# Designing an antibody against the UPF0033 domain-containing protein from Mesotoga

Target, the UPF0033 domain-containing protein: MKPDQLLDMRGESCPIPDIQARKTLENISPGEVLLVIVDYPLSGERIPVSIHKEGHEIIKKIADKYGDIKIYIRRRQNA

Starting antibody, heavy-chain then light-chain variable domain: VH: DVKLVESGGGLVKLGGSLKLSCAASGFSLSTFNMSWVRQTPEKRLELVAVIIGTVGNTYYPDTVKGRFTISRDNAQNTLYLQMSSLKSEDTALYYCARKGLDTGSALQYWGQGTTLTVSS VL: DVVMTQTPLSLPVSLGDQASISCRSSQSLVHSNGYSHLHWYLQKPGQSPKLLIYKVSYRASGVPDRFSGSGSGTDFTLKISRVEAEDLGVYFCSQGSSTSYTFGGGTKLEIK

Every structure and every binding effect described here came out of a computer; none was measured in a laboratory.

## Light-chain H31S

The first mutation, H31S, sat in CDR-L1, the first binding loop of the light-chain. (Residues are numbered straight along each chain.) The modelling could not settle how the starting antibody sat on the target, so what light-chain H31 touched was unknown. The swap replaced a broad aromatic ring, which can both stack and hydrogen-bond, with a small hydroxyl group.

If H31S is made, the binder is predicted to bind the target worse. The starting antibody therefore remained the best design so far. The variant's placement was no clearer, so there were no new contacts to read. Perhaps the smaller serine gave up surface that the histidine ring had offered.

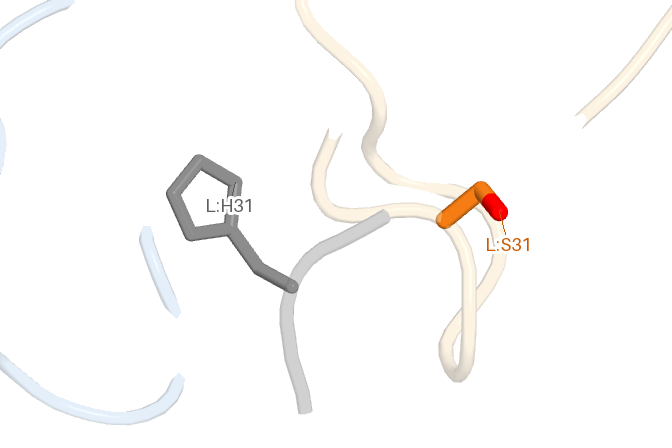
Light-chain H31S, with the old side chain in gray and the new one in orange, the old binder laid onto the new pose; no target residue is close enough to be drawn in blue. Here and below, any dashes link polar atoms that lie close in one sampled model; the text follows the consensus of the predictions, so the two can differ.

## Heavy-chain Y59L and G100M, light-chain G96Y

This variant changed three loops at once. Heavy-chain Y59L, in CDR-H2, traded an aromatic ring with a hydroxyl for a purely greasy side chain. Heavy-chain G100M, in CDR-H3, and light-chain G96Y, in CDR-L3, put large side chains where glycine had none. The old residues' contacts could not be assigned with any trust.

The triple variant's grip on the target is predicted to be looser than before, so all three mutations were dropped. No dependable contacts appeared afterward either. Filling two glycine positions may have crowded the loops, but the three changes were never separated, and any of them could be responsible.

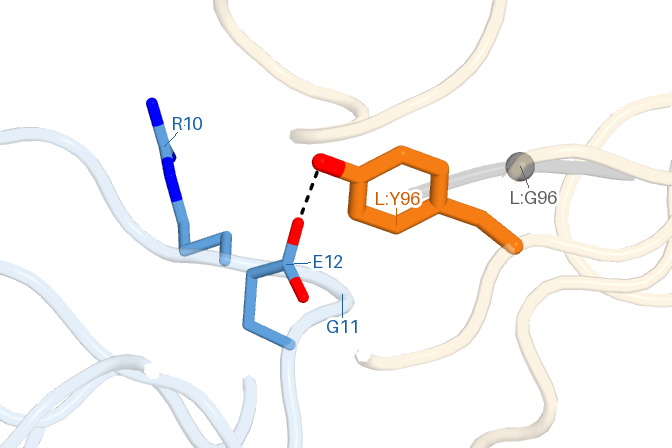
Light-chain G96Y, drawn with target residues R10, G11 and E12.

## Heavy-chain S105H

S105 sits toward the end of CDR-H3, the heavy-chain's third loop. Its side chain is small and polar; histidine is also polar but much bulkier, and carries a ring. The model gave no reliable partner for S105.

S105H on the binder: predicted binding down versus the best design so far. The serine stayed. The new histidine could not be placed with confidence, so the contacts explain nothing here. One possibility is that the ring was too large for its surroundings.

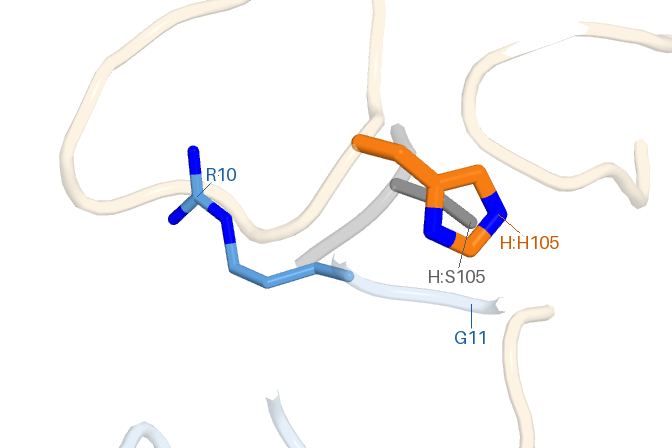
Heavy-chain S105H, drawn with target residues R10 and G11.

## Heavy-chain S28T

S28 lies in CDR-H1. Threonine keeps serine's hydroxyl and adds one methyl group, making this among the gentlest swaps available. Whether S28 met the target at all was unclear.

The S28T variant is expected to show predicted binding on par with the best design so far. It was not carried forward. The threonine's position was as uncertain as the serine's, and a flat prediction is unsurprising for so small a chemical change.

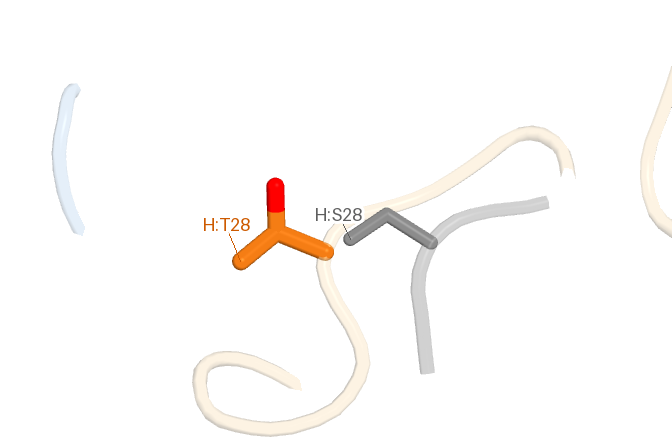
Heavy-chain S28T; no target residue is close enough to be drawn.

## Heavy-chain K99Q

K99 sits at the start of CDR-H3. Lysine is long and positively charged; glutamine is somewhat shorter, still polar, but neutral. The mutation therefore removed a charge while keeping a polar side chain, although the model could not say what K99 was reaching.

If K99Q is made, the binder is predicted to bind the target equally well. The design kept its lysine. No trustworthy contacts emerged for Q99, but the level result suggests that, in this background, the positive charge was not contributing much that a polar side chain could not replace.

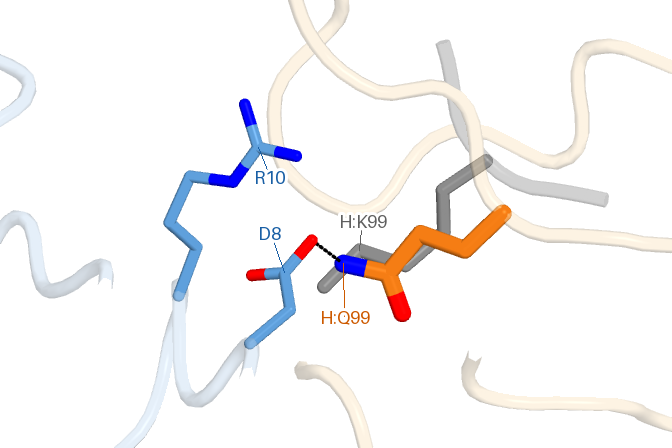
Heavy-chain K99Q, drawn with target residues D8 and R10.

## Light-chain N33I, S97Y and S98R

Three light-chain residues changed together. N33I, in CDR-L1, replaced a polar amide with a greasy branched chain. In CDR-L3, S97Y brought in a large aromatic ring and S98R a long positive charge, both in place of small serines. None of the original residues had a contact the model could vouch for.

This variant's grip on the target is predicted to be looser than before, and the three mutations were set aside. The new side chains had no settled partners. Two bulky residues side by side may have been hard to accommodate, though N33I could equally have done the harm.

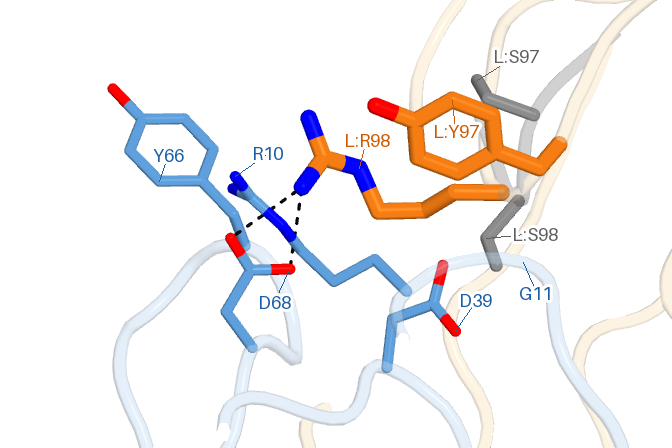
Light-chain S98R and S97Y, the old binder laid onto the new pose, with target residues R10, G11, D39, Y66 and D68.

## Heavy-chain T54N

T54 is in CDR-H2. Threonine offers a hydroxyl and a methyl group on a compact side chain; asparagine offers an amide, which is more polar and has no methyl. The contacts of T54 were still unresolved.

T54N on the binder: predicted binding down versus the best design so far. Threonine was retained. With N54 no better placed, the cause stays open, but losing the methyl group is one plausible contributor.

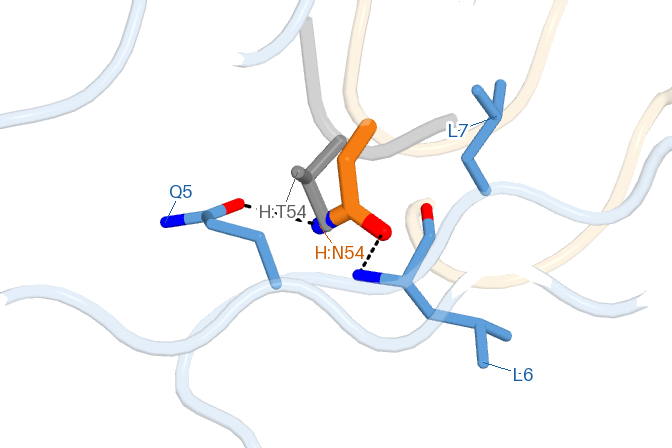
Heavy-chain T54N, drawn with target residues Q5, L6 and L7.

## Heavy-chain S105Y

This mutation returned to S105 in CDR-H3, now with tyrosine, which is larger still than histidine. Tyrosines are common in antibody binding loops because they can pack and hydrogen-bond at once. As before, the serine had no assigned partner.

The S105Y variant is predicted to show weaker binding than the best design so far, so S105 was kept. Y105 made no contact that could be trusted. Like S105H, it put a bulky ring in this spot, and size may be the shared problem.

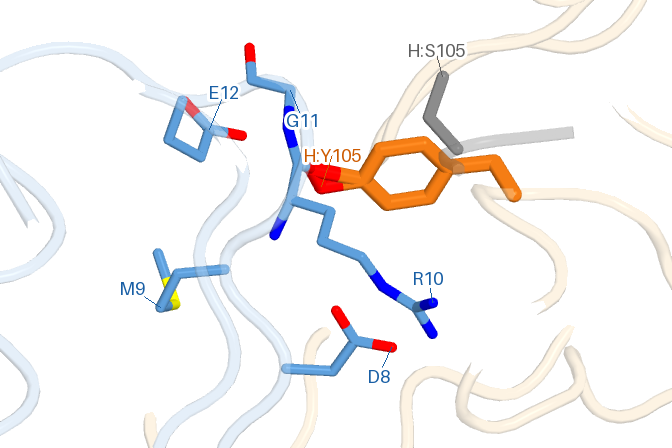
Heavy-chain S105Y, drawn with target residues D8, M9, R10, G11 and E12.

## Heavy-chain K99R and G100E, light-chain T99R

In CDR-H3, K99R kept a positive charge while changing its shape, and neighboring G100E added a negatively charged side chain where there had been none. In CDR-L3, T99R exchanged a small polar residue for a long positive one. What the three old residues touched was not known.

If these three mutations are made together, the binder is predicted to bind the target worse. None was carried forward. The model again offered no firm contacts. K99R was the most conservative of the three, so suspicion falls more naturally on the added bulk and charge of the others, but the variant cannot prove it.

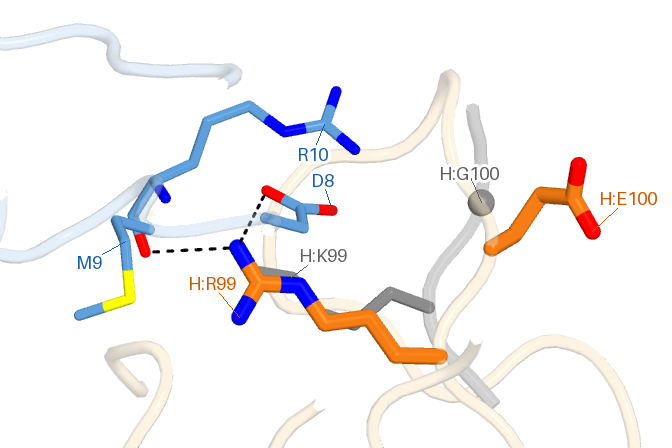
Heavy-chain K99R and G100E, drawn with target residues D8, M9 and R10.

## Heavy-chain G53R

G53 sits in CDR-H2, next to T54. Glycine has no side chain and lets a loop bend freely; arginine is among the largest residues and is positively charged. Glycine itself had no side chain to touch the target with, and its surroundings were uncertain.

The G53R variant's grip on the target is predicted to be looser than before, and the glycine stayed. R53 found no dependable partner. The likeliest reading is that the loop had little tolerance for so much added bulk.

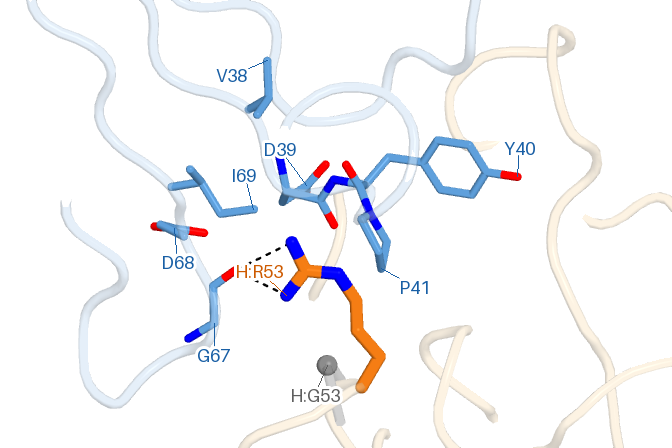
Heavy-chain G53R, the old binder laid onto the new pose, with target residues V38, D39, Y40, P41, G67, D68 and I69.

## Light-chain H37N

H37 lies near the end of CDR-L1. The mutation replaced its aromatic ring with asparagine, a smaller, neutral residue whose amide hydrogen-bonds readily. H37's own contacts could not be determined.

H37N on the binder: predicted binding up versus the best design so far, and by a large margin. It became the new best, and N37 was carried forward. The antibody also now had a placement the model was sure of, although N37 itself only grazed the target's D39. A small polar residue may suit this spot better than a ring, but so light a contact does not explain so large a gain.

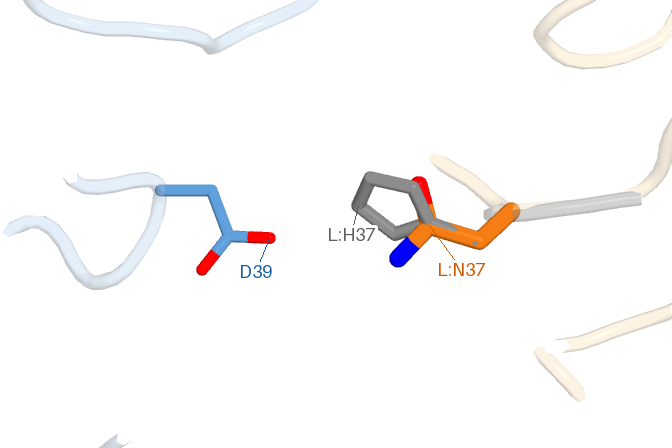
Light-chain H37N, the old binder laid onto the new pose, with target residue D39.

## Heavy-chain D102Q and G104Y, light-chain S98N

With a settled placement, the old contacts could be read. In CDR-H3, heavy-chain D102 formed a salt bridge with the target's K70 and a hydrogen bond from its backbone to Y66, while sitting uncomfortably near the like-charged D64. Heavy-chain G104 used its backbone to hydrogen-bond R10. Light-chain S98, in CDR-L3, lightly touched R10, G11 and E12. The mutations made D102 neutral, gave G104 a large ring and lengthened S98 into an amide.

This variant is predicted to show far weaker binding than the best design so far, so all three were rejected. The model lost its clear placement, leaving no new contacts to trust. Neutral glutamine cannot form the salt bridge to K70, which may be part of the loss, but the three mutations were not tested apart.

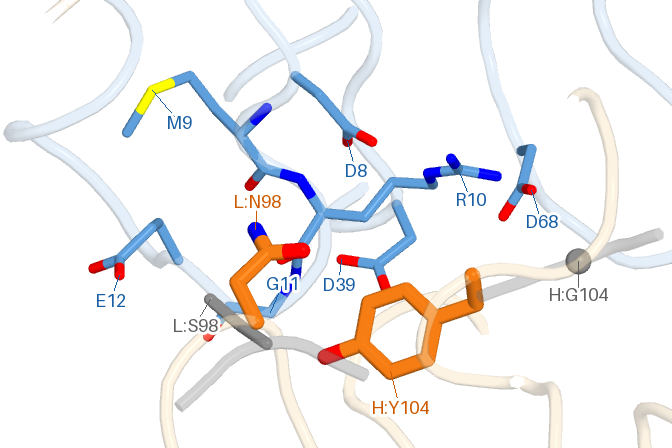
Light-chain S98N and heavy-chain G104Y, the variant laid onto the earlier design's pose, with target residues D8, M9, R10, G11, E12, D39 and D68.

## Heavy-chain S28T and K99R, light-chain S32G

Heavy-chain S28, in CDR-H1, had no steady contact with the target. Heavy-chain K99 formed a salt bridge with D8, despite lying near the positively charged R10. Light-chain S32, in CDR-L1, packed against Y40. The mutations added a methyl group at 28, exchanged one positive charge for another at 99, and removed the side chain at 32.

If these three mutations are made, the binder is predicted to bind the target better. All three were carried forward. R99 kept the salt bridge with D8 and added a hydrogen bond to the backbone of R10, still close to that like charge. T28 remained without a steady contact, and G32 touched Y40 and P41 only faintly. Nearby, the unchanged light-chain H31 now packed on G11 and hydrogen-bonded D39. Arginine's extra hydrogen-bonding capacity may have helped, but the gain belongs to the set.

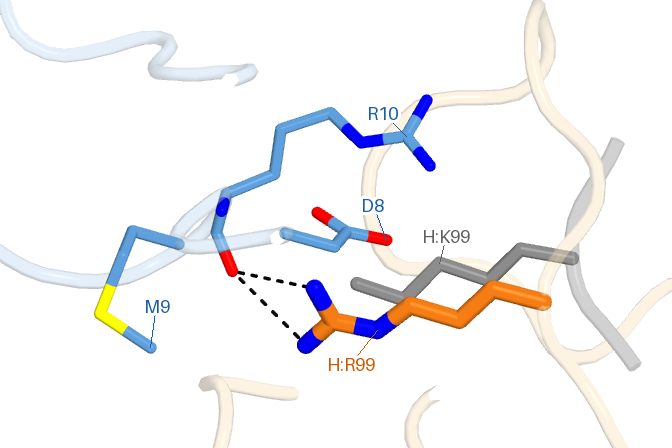
Heavy-chain K99R, drawn with target residues D8, M9 and R10.

## Heavy-chain T54I

T54 in CDR-H2 now had visible work: its side chain hydrogen-bonded Q5 and the backbone of L6, and packed against Q5 and T24. Isoleucine is larger and greasier, with no hydroxyl.

The T54I variant's grip on the target is predicted to be no tighter or looser than before, so threonine stayed. I54 lost both hydrogen bonds and only skimmed Q5, T24, N27 and I28, while neighboring heavy-chain V55 began packing on K23. Added greasy surface may have offset the lost polar contacts.

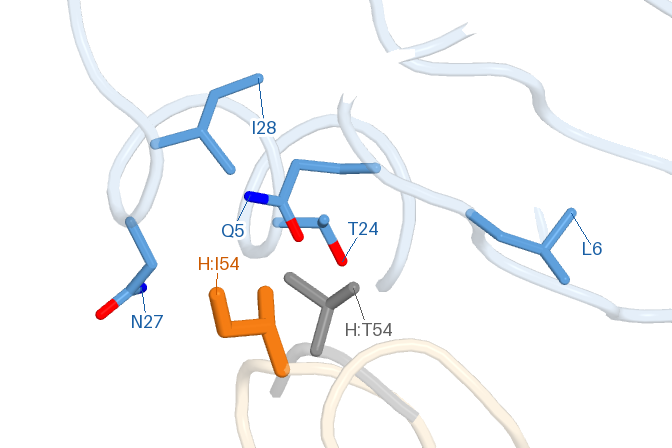
Heavy-chain T54I, drawn with target residues Q5, L6, T24, N27 and I28.

## Heavy-chain S105T

Heavy-chain S105 made only a faint contact with R10. Threonine preserved its hydroxyl and added a single methyl group, a far smaller step than histidine or tyrosine.

S105T on the binder: predicted binding up versus the best design so far. T105 was carried forward. It now packed properly against R10, probably because the extra methyl supplied a little more surface without the bulk of a ring.

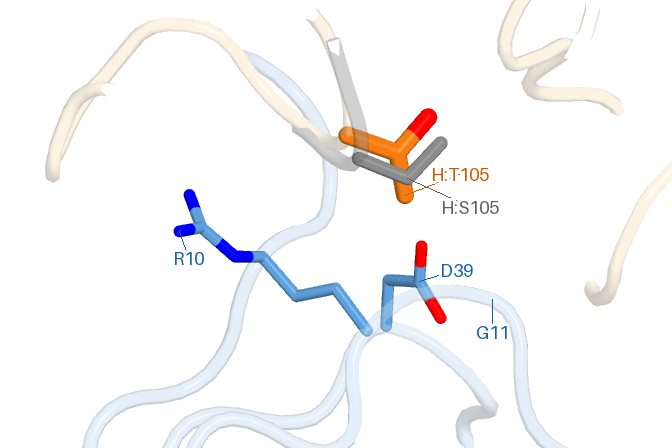
Heavy-chain S105T, drawn with target residues R10, G11 and D39.

## Heavy-chain T54A

T54 still held its hydrogen bonds to Q5 and the backbone of L6, and its packing on Q5 and T24. Alanine retains only a single methyl group.

The T54A variant is predicted to show weaker binding than the best design so far, and threonine was kept. A54 packed on L7 but lost the earlier contacts. Alanine has neither threonine's hydroxyl nor isoleucine's bulk, which may be why it fared worse than T54I.

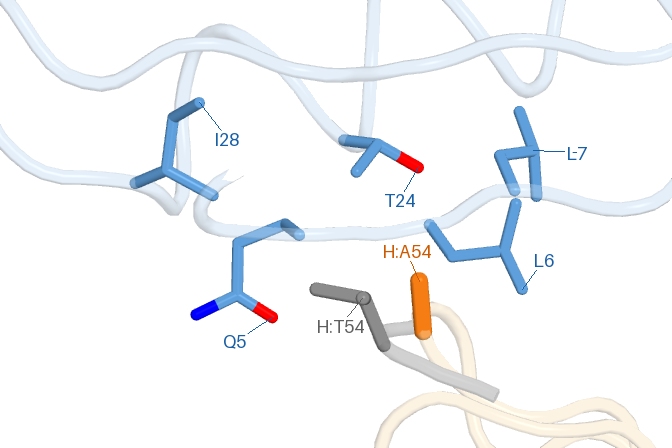
Heavy-chain T54A, drawn with target residues Q5, L6, L7, T24 and I28.

## The best design overall

The best design overall was the S105T variant, carrying heavy-chain S28T, K99R and S105T with light-chain S32G and H37N. It is predicted to bind far better than the starting antibody.

Final antibody, heavy-chain then light-chain variable domain: VH: DVKLVESGGGLVKLGGSLKLSCAASGFTLSTFNMSWVRQTPEKRLELVAVIIGTVGNTYYPDTVKGRFTISRDNAQNTLYLQMSSLKSEDTALYYCARRGLDTGTALQYWGQGTTLTVSS VL: DVVMTQTPLSLPVSLGDQASISCRSSQSLVHGNGYSNLHWYLQKPGQSPKLLIYKVSYRASGVPDRFSGSGSGTDFTLKISRVEAEDLGVYFCSQGSSTSYTFGGGTKLEIK

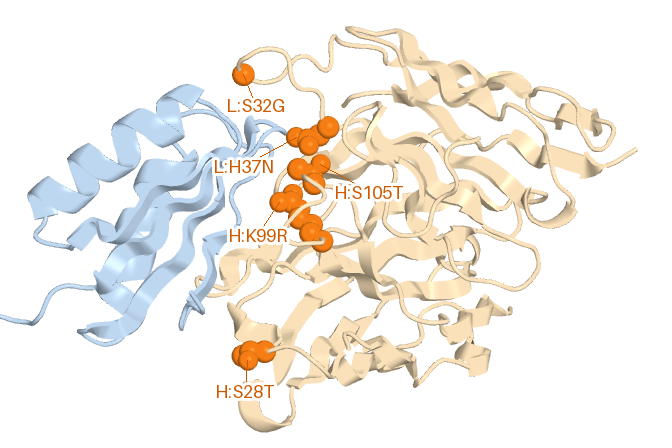
The whole final complex, with the target in pale blue, the binder in pale orange and the side chains that differ from the start as orange spheres.

## What this target wants from a binder

The predictions favor a heavy-chain CDR-H3 that matches the target's charges. A positive residue at 99 can pair with D8, and arginine also reaches the backbone of R10; still, K99Q held level early on, so the charge looks useful rather than proven essential. A negative residue at 102 can pair with K70, and losing it coincided with a steep predicted drop, though two other mutations came along. Position 104 is best left as glycine, whose backbone meets R10, with the same caution. Position 105 favors compact threonine over serine, and both over bulky rings.

In CDR-H2, position 54 favors threonine, which combines hydrogen bonding with packing near Q5 and L6. Isoleucine was tolerated; asparagine and alanine were not favored. G53 should stay small. In CDR-H1, T31 and F32 cover Q5 and L6, while N33 hydrogen-bonds the backbone of D8.

On the light-chain, CDR-L1 favors histidine at 31, which contacts G11, D39 and Y40, and asparagine at 37, which hydrogen-bonds D39 in the final model. Y35, Y54 and Y58 gather around Y66, and K55 adds a salt bridge with D68. In CDR-L3, the small S97 and S98 fit against G11 and E12; larger replacements appeared only in losing combinations, so the case against them is suggestive. Overall, the predictions favor matched charges and compact polar side chains, and advise against forcing bulk into tight loop positions.